The target is a CMP/dCMP-type deaminase domain-containing protein from Bacteroidota: MDYDRSMLLRAIKIAADGISNGTGPFGAIIAKEGKILSEAVNRVVINSDPTAHAEVIAIREASSILKSHDLRDCTLYCSCEPCPMCLGAIYWAGITKVVYSCDRYDAAAAGFSDMDIYDEILLEPENRNIKFVRLDNTGGEEVFRKWKSHDGKIPY

The starting design is an 87-residue helical minibinder: SRHLDAFRELKRRLAEAVSLARRNQITAAQADDRVFAAFDDFFDQLDDIYDRGEITDRQFRRFEGLAFKSALRALVLISEHARAMAQ

The two are predicted to dock like this:
């Protein structure tokens, strides 16, 4: 039996149930070594949090349970292909396997398009629709020099 | 024909889980467990049938999709009943 199929079905069920509960139609599960660590549904509206995608919530909850920012050897199961925000979170978490059902085009057809974000990532900051302003000679780089010389730091 | 028999048995077990839940003879959680068990048992069989060469790639993908759709429908019906009972 393929554990991935069962977990994907469960993630899709989470998404379907979320519609009736006033959430968005997205579900996510994180598992490690055949054990579910976290299950989440999109809670952007309910939590008033634009970052509360199912994947991000699942990552936060799994990290809390493992008491670690490192989710290597974990698999993420998503009802839909992760958007660019969630993709970034997945990479930072060190997750090495993602199993998903719908793709970004299915999501776009349902009114959840992230195509503009993909385009914007390719642009230099000054060419984006969001106004990015860099100020020179502010000394921000000194913080990294302080970090590099800090003997008590825990690298990550 | 083994894949057809396996799929027919899946559908029977799914219908039974939904029926038991709707009659309040088992909890929604117990009904969900029955759906996942039937789904897992079906794929154990379908994978074996495919590995033995009894069905084509196209048939495998077709029945894989049908099993997902059937199991999801059962889970949704169980959830809808549970929500109705809680109101």
């Amino acid at each position: 039996m393929d554990y991935d199929r069962s977990m994907l079905l469960r993630a899709i069920k989470i998404a379907a149930d979320g519609i009736s509960n006033g959430t968005g139609p997205f579900g996510a599960i994180i598992a490690k070594e055949g054990k579910i660590l976290s299950e989440a549904v999109n809670r952007v509206v309910i939590n008033s949090d634009p970052t509360a995608h199912a994947e991000v919530i699942a990552i936060r909850e799994a990290s809390s349970i493992l008491k670690s920012h490192d989710l290597r050897d974990c698999t993420l199961y998503c009802s839909c292909e992760p958007c660019p925000m969630c993709l970034g979170a997945i990479y930072w978490a060190g997750i090495t396997k993602v199993v998903y059902s719908c793709d970004r085009y299915d999501a776009a057809a349902a009114g959840f398009s992230d195509m503009d974000i993909y385009d914007e990532i390719l642009l230099e900051p000054e060419n984006r629709n969001i106004k990015f302003v860099r100020l020179d000679n502010t000394g921000g780089e000194e913080v990294f020099r302080k970090w590099k010389s800090h003997d008590g730091k825990i690298p990550y | 024909s083994r894949h057809l028999d396996a799929f027919r048995e899946l559908k029977r077990r799914l219908a039974e889980a939904v029926s038991l839940a709707r009659r309040n003879q088992i909890t929604a959680a117990q009904a969900d467990d029955r759906v996942f068990a039937a789904f897992d048992d079906f794929f154990d069989q379908l994978d074996d049938i495919y590995d033995r060469g009894e069905i084509t790639d196209r048939q495998f993908r077709r029945f894989e999709g049908l099993a997902f759709k059937s199991a999801l429908r059962a889970l949704v019906l169980i959830s809808e009943h549970a929500r109705a009972m809680a109101q």

The site is a helical stretch near the target's N-terminus, from Asp2 to Ser20, where hydrophobic Leu9 and Ile12 lie among charged residues such as Arg5 and Lys13. The binder meets it with helices 2 and 3. All structures and outcomes here come from computation, not from laboratory measurement.

## Mutant 1

The binder receives aspartate in place of Phe36, tryptophan in place of both Asp40 and Glu64, and valine in place of Leu75. On the target, Phe36 and Leu75 cover Leu9, Asp40 hydrogen-bonds to Ser6, and Glu64 pairs with Arg5. The mutant is predicted to bind far more weakly and is discarded. No reliable complex emerges, plausibly because hydrophobic and polar contacts are disrupted together.

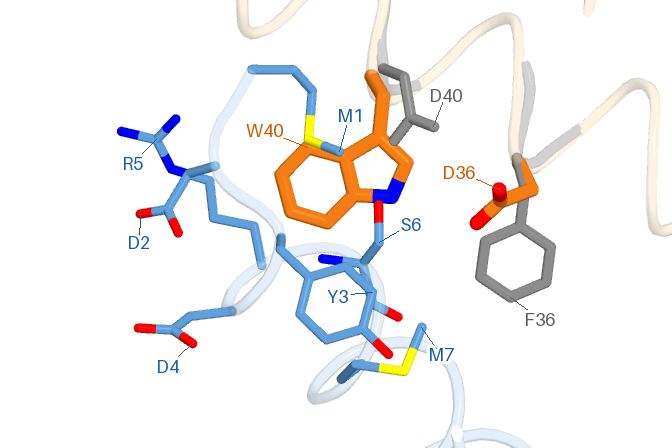
Aspartate at 36 and tryptophan at 40, overlaid on the earlier pose near target Met1 to Met7, with old side chains gray, new ones orange and target residues blue. Throughout, dashed lines are the polar contacts of just the one model drawn; the description keeps to bonds found in a majority of the models.

## Mutant 2

Serine goes in place of both Glu16, away from the interface in helix 1, and Ala71, which rests against target Leu9. Predicted binding is tighter, making this the running best. Ser16 has no lasting target contact and Ser71 only grazes Leu9, so the contacts leave the gain unexplained.

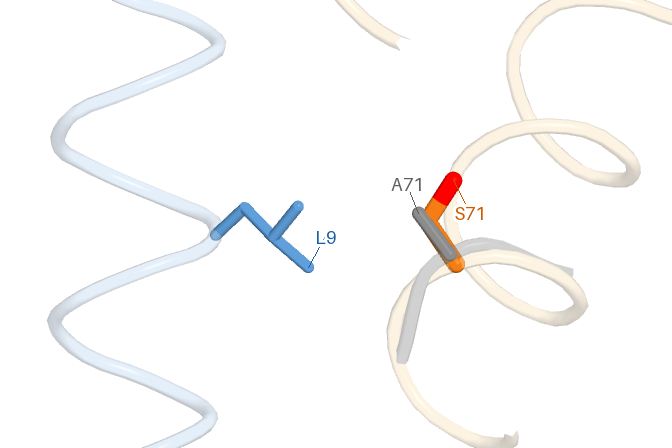
Serine in place of Ala71, beside target Leu9.

## Mutant 3

This mutant has alanine in place of Asp41, leucine in place of Phe43, proline in place of Asp44 and phenylalanine in place of Leu75. Asp41 has no steady partner, Phe43 touches target Arg5, Asp44 lies near target Asp2, and Leu75 spans target Leu9 and Lys13. It is predicted to bind better and becomes the running best.

Leu43 and Phe75 keep their predecessors' partners, and Pro44 rests on Asp2. Binder Asp32 and Phe36 gain packing against Lys13, although binder Ser79 loses its hydrogen bond to target Asp17. Reduced charge repulsion and fuller packing may both help, but neither is isolated.

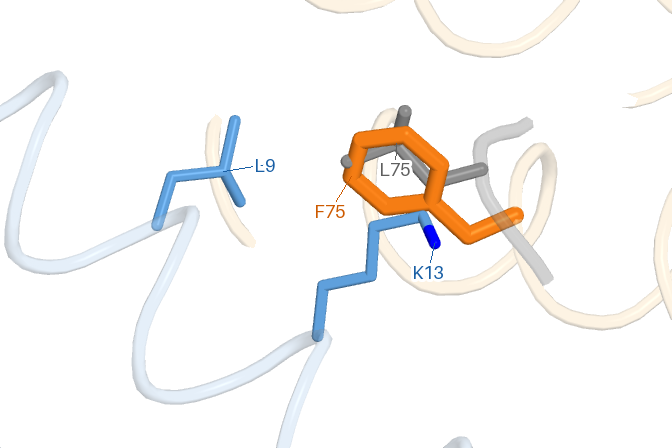
Phenylalanine in place of Leu75, beside target Leu9 and Lys13.

## Mutant 4

The edits put tyrosine in place of both Phe36 and Leu72, histidine in place of Phe39 and asparagine in place of Asp47. Both phenylalanines touch target Leu9, Leu72 meets target Ile12, and Asp47 forms a salt bridge with target Arg5. Predicted binding is far worse, so the running best stands. The binder cannot be placed with confidence, perhaps because added polarity suits the hydrophobic patch poorly.

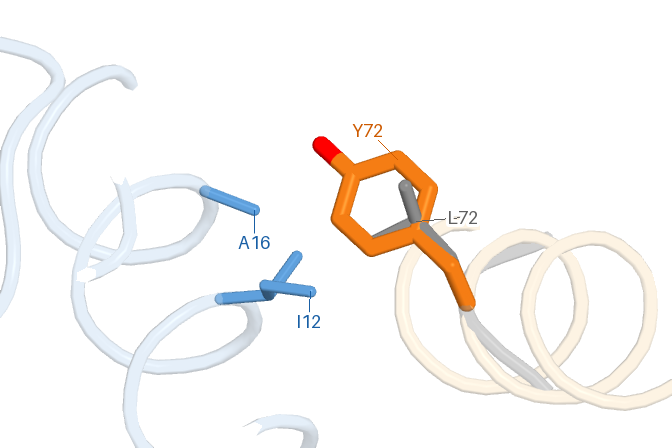
Tyrosine in place of Leu72, overlaid on the earlier pose near target Ile12 and Ala16.

## Mutant 5

Helix 2 takes serine in place of Asp40, the partner of target Ser6, and leucine in place of Asp47, a partner of target Arg5. Predicted to bind much more weakly, the mutant is dropped. Ser40 preserves the hydrogen bond, whereas Leu47 merely brushes target Asp2 and Arg5, making the lost salt bridge the likelier cause.

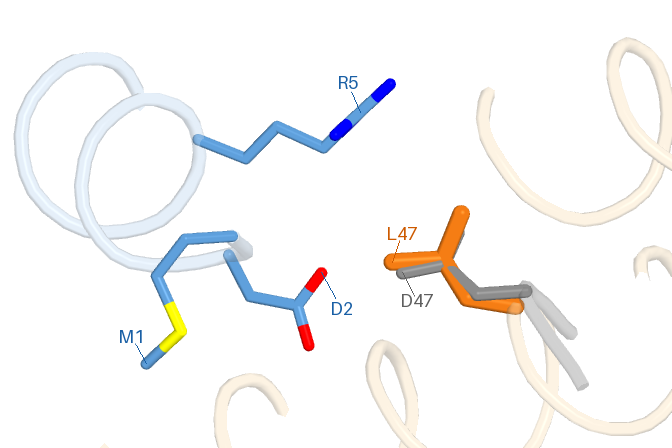
Leucine in place of Asp47, near target Met1, Asp2 and Arg5.

## Mutant 6

Here phenylalanine stands in place of Ala21, methionine in place of Leu43, glutamate in place of Pro44 and aspartate in place of Glu64. Ala21 is outside the interface, Pro44 touches target Asp2, and the other two meet target Arg5. The mutant is predicted to bind worse and is not kept. Met43 and Asp64 still reach Arg5, but binder Asp47 loses its salt bridge and binder Arg83 its packing on target Ser20. These indirect losses may explain the decline.

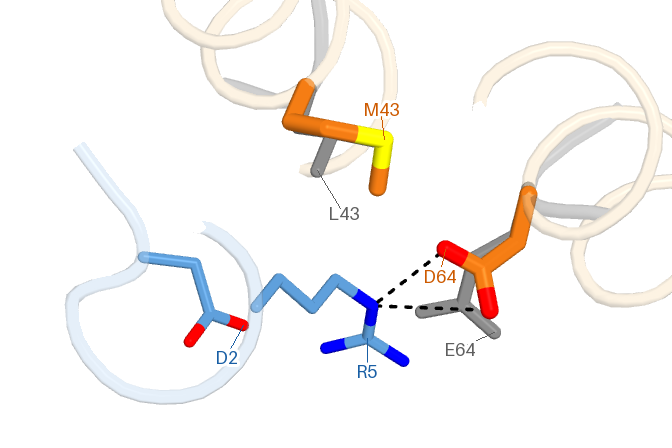
Aspartate at 64 and methionine at 43, near target Asp2 and Arg5.

## Mutant 7

Helix 3 receives glutamate in place of Arg58 and isoleucine in place of Val76. Neither old residue steadily touches the target. This mutant is predicted to bind more tightly and takes over as the running best. The new residues make no steady target contact either, so the reason is unclear.

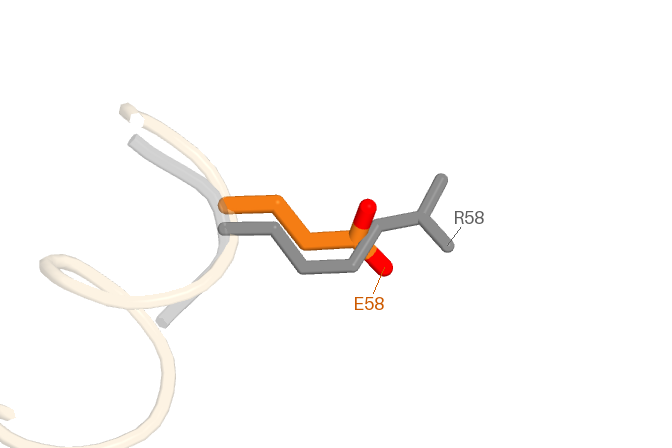
Glutamate in place of Arg58, with no target residue close enough to draw.

## Mutant 8

Valine goes in place of Phe68, which spans target Arg5, Leu8, Leu9 and Ile12, and methionine in place of Phe75, which covers target Leu9 and Lys13. Far weaker binding is predicted, and both edits are abandoned. No dependable pose remains, suggesting that one or both rings supply essential hydrophobic surface.

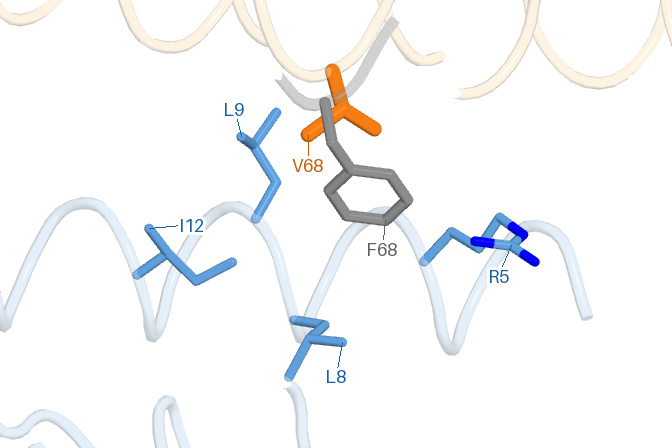
Valine in place of Phe68, near target Arg5, Leu8, Leu9 and Ile12.

## Mutant 9

The edits are arginine in place of Asp47, which pairs with target Arg5, and tyrosine in place of Phe75, over target Leu9 and Lys13. The mutant is predicted to bind far worse and is set aside. Tyr75 keeps both partners, while Arg47 bridges to target Asp2 but brings positive charge close to Arg5. Binder Phe36 shifts from target Leu9, Arg10 and Lys13 to Ser6 and Met7, so the new bridge may come at the expense of central packing.

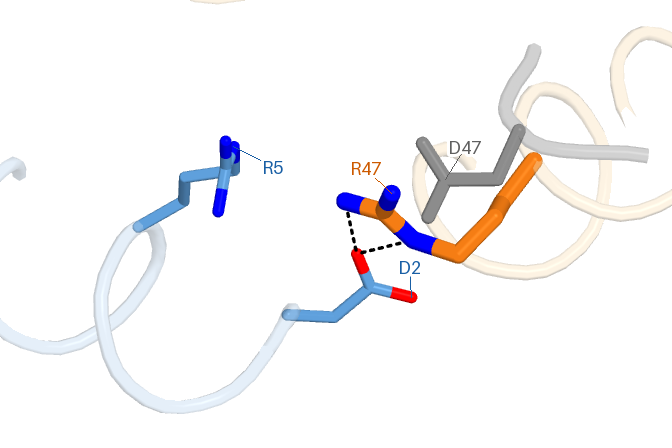
Arginine in place of Asp47, near target Asp2 and Arg5.

## Mutant 10

Tyrosine in place of Phe75 now accompanies threonine in place of Phe36. Both old rings touch target Leu9 and Lys13. Predicted binding is much weaker, leaving the running best unchanged. Tyr75 retains its contacts, but the small Thr36 only skims target Ser6. Lost packing is a likely cause, though the tyrosine hydroxyl may also cost something.

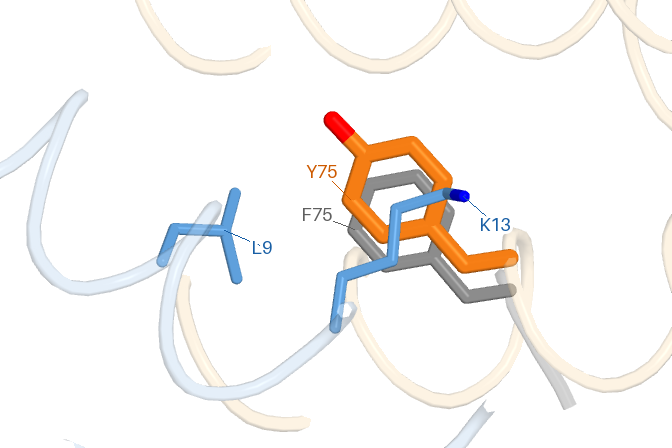
Tyrosine in place of Phe75, beside target Leu9 and Lys13.

## Mutant 11

Phenylalanine returns in place of Leu43, which touches target Arg5, with glutamate in place of Pro44, now without a steady target contact. The mutant is predicted to bind more weakly and is discarded. Phe43 still meets Arg5 and Glu44 finds no partner, but binder Glu64 loses its packing on Arg5. As in mutant 6, the Leu43 and Pro44 pair may help position neighboring side chains.

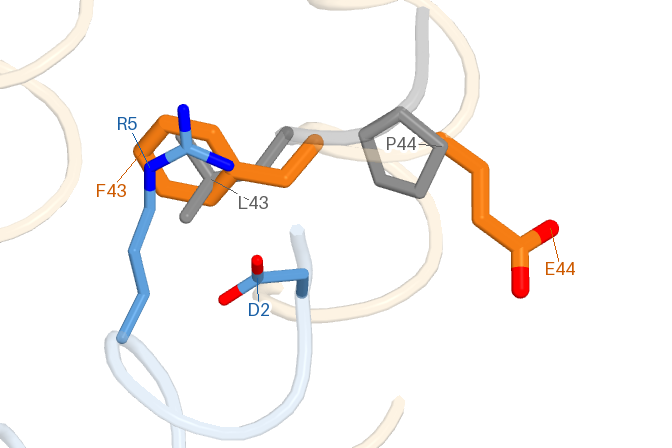
Phenylalanine at 43 and glutamate at 44, near target Asp2 and Arg5.

## Mutant 12

Aspartate goes in place of Phe60, which grazes target Arg5, and tyrosine in place of Leu72, which touches target Ile12. The prediction is far worse binding, so neither edit stays. Asp60 has no steady target contact, while Tyr72 reaches target Ala16 as well as Ile12. These contacts do not explain so large a loss.

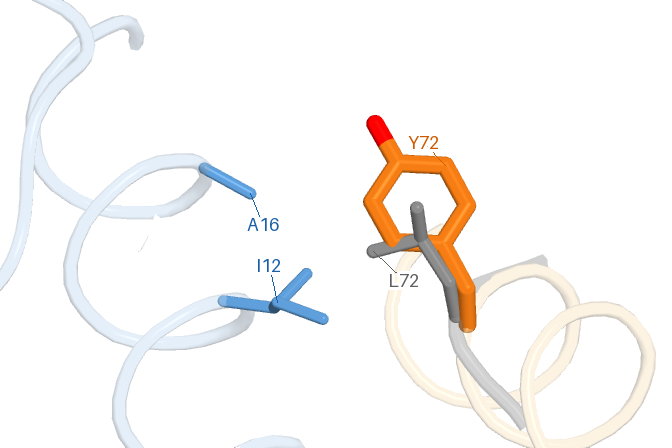
Tyrosine in place of Leu72, beside target Ile12 and Ala16.

## Mutant 13

Tyrosine in place of Leu72, against target Ile12, is combined with histidine in place of Asp40, which hydrogen-bonds to target Ser6. This mutant is predicted to bind far more weakly and is dropped. His40 keeps the hydrogen bond and Tyr72 again adds target Ala16. Every mutant carrying Tyr72 fares poorly, hinting at excess bulk or polarity, although it is never tested alone.

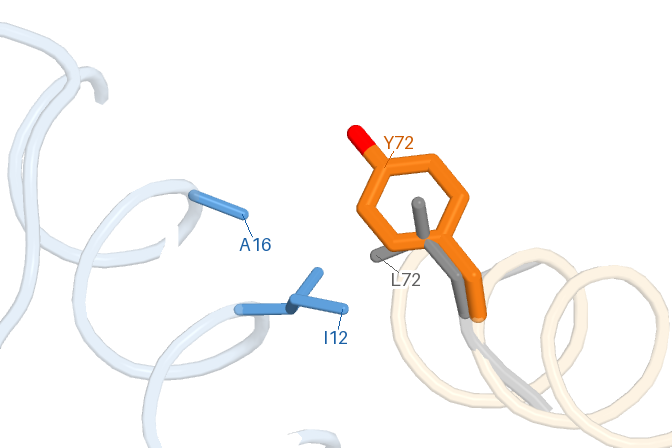
Tyrosine at binder position 72, with target Ile12 and Ala16.

## Mutant 14

Isoleucine stands in place of Phe39, which covers target Arg5 and Leu9, and valine in place of Phe75, which covers target Leu9 and Lys13. With much worse predicted binding, the mutant is rejected. It has no convincing bound arrangement, possibly because smaller, branched side chains cannot fill the space around Leu9.

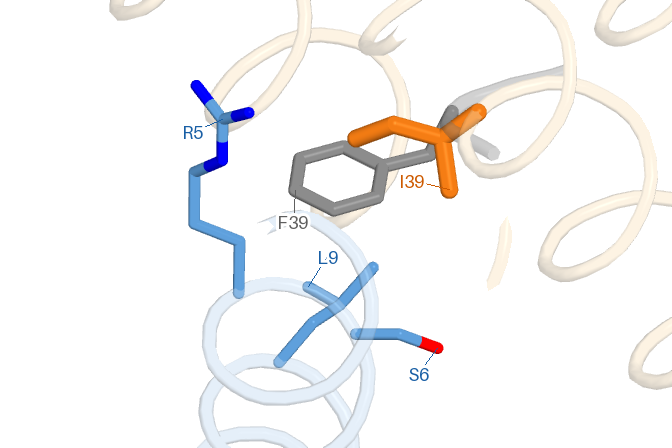
Isoleucine in place of Phe39, near target Arg5, Ser6 and Leu9.

## Mutant 15

The binder takes valine in place of Phe39, glutamate in place of Asp40, phenylalanine in place of Leu43 and serine in place of Phe68. Asp40 bonds to target Ser6, the others touch target Arg5, and both old rings also cover target Leu9. Binding is predicted to be far weaker, and the running best stays. The pose is uncertain, plausibly because both rings are gone.

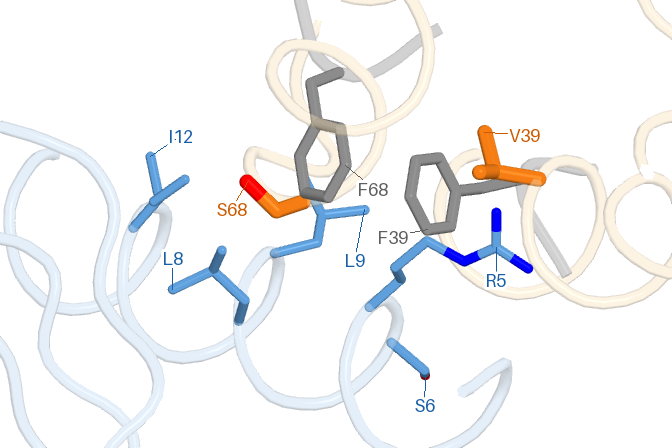
Serine at 68 and valine at 39, overlaid on the earlier pose near target Arg5, Ser6, Leu8, Leu9 and Ile12.

## What the target wants

The best design is mutant 7, which includes the edits of mutants 2 and 3 and is predicted to bind far more tightly than the start: SRHLDAFRELKRRLASAVSLARRNQITAAQADDRVFAAFDAFLPQLDDIYDRGEITDEQFRRFEGLAFKSSLRAFILISEHARAMAQ

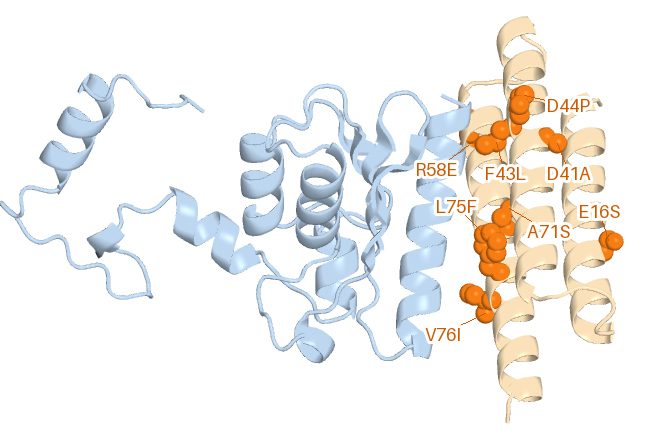
The final complex, with the target pale blue, the binder pale orange and side chains that differ from the start as orange spheres.

The predictions favor phenylalanines at binder positions 36, 39, 68 and 75 around target Leu9, with a small residue at 71 and Leu72 against target Ile12. They also favor acidic Asp47 and Glu64 paired with target Arg5, alongside binder Leu43 and Pro44. At the edges, binder Asp32, Asp40 and Arg83 make polar contacts with target Lys13, Ser6 and Ser20, respectively.

They disfavor shrinking the central rings or making them more polar, placing tyrosine at 72, and removing or reversing the charge at 47. Because every mutant combines edits, each preference for a single position remains an inference.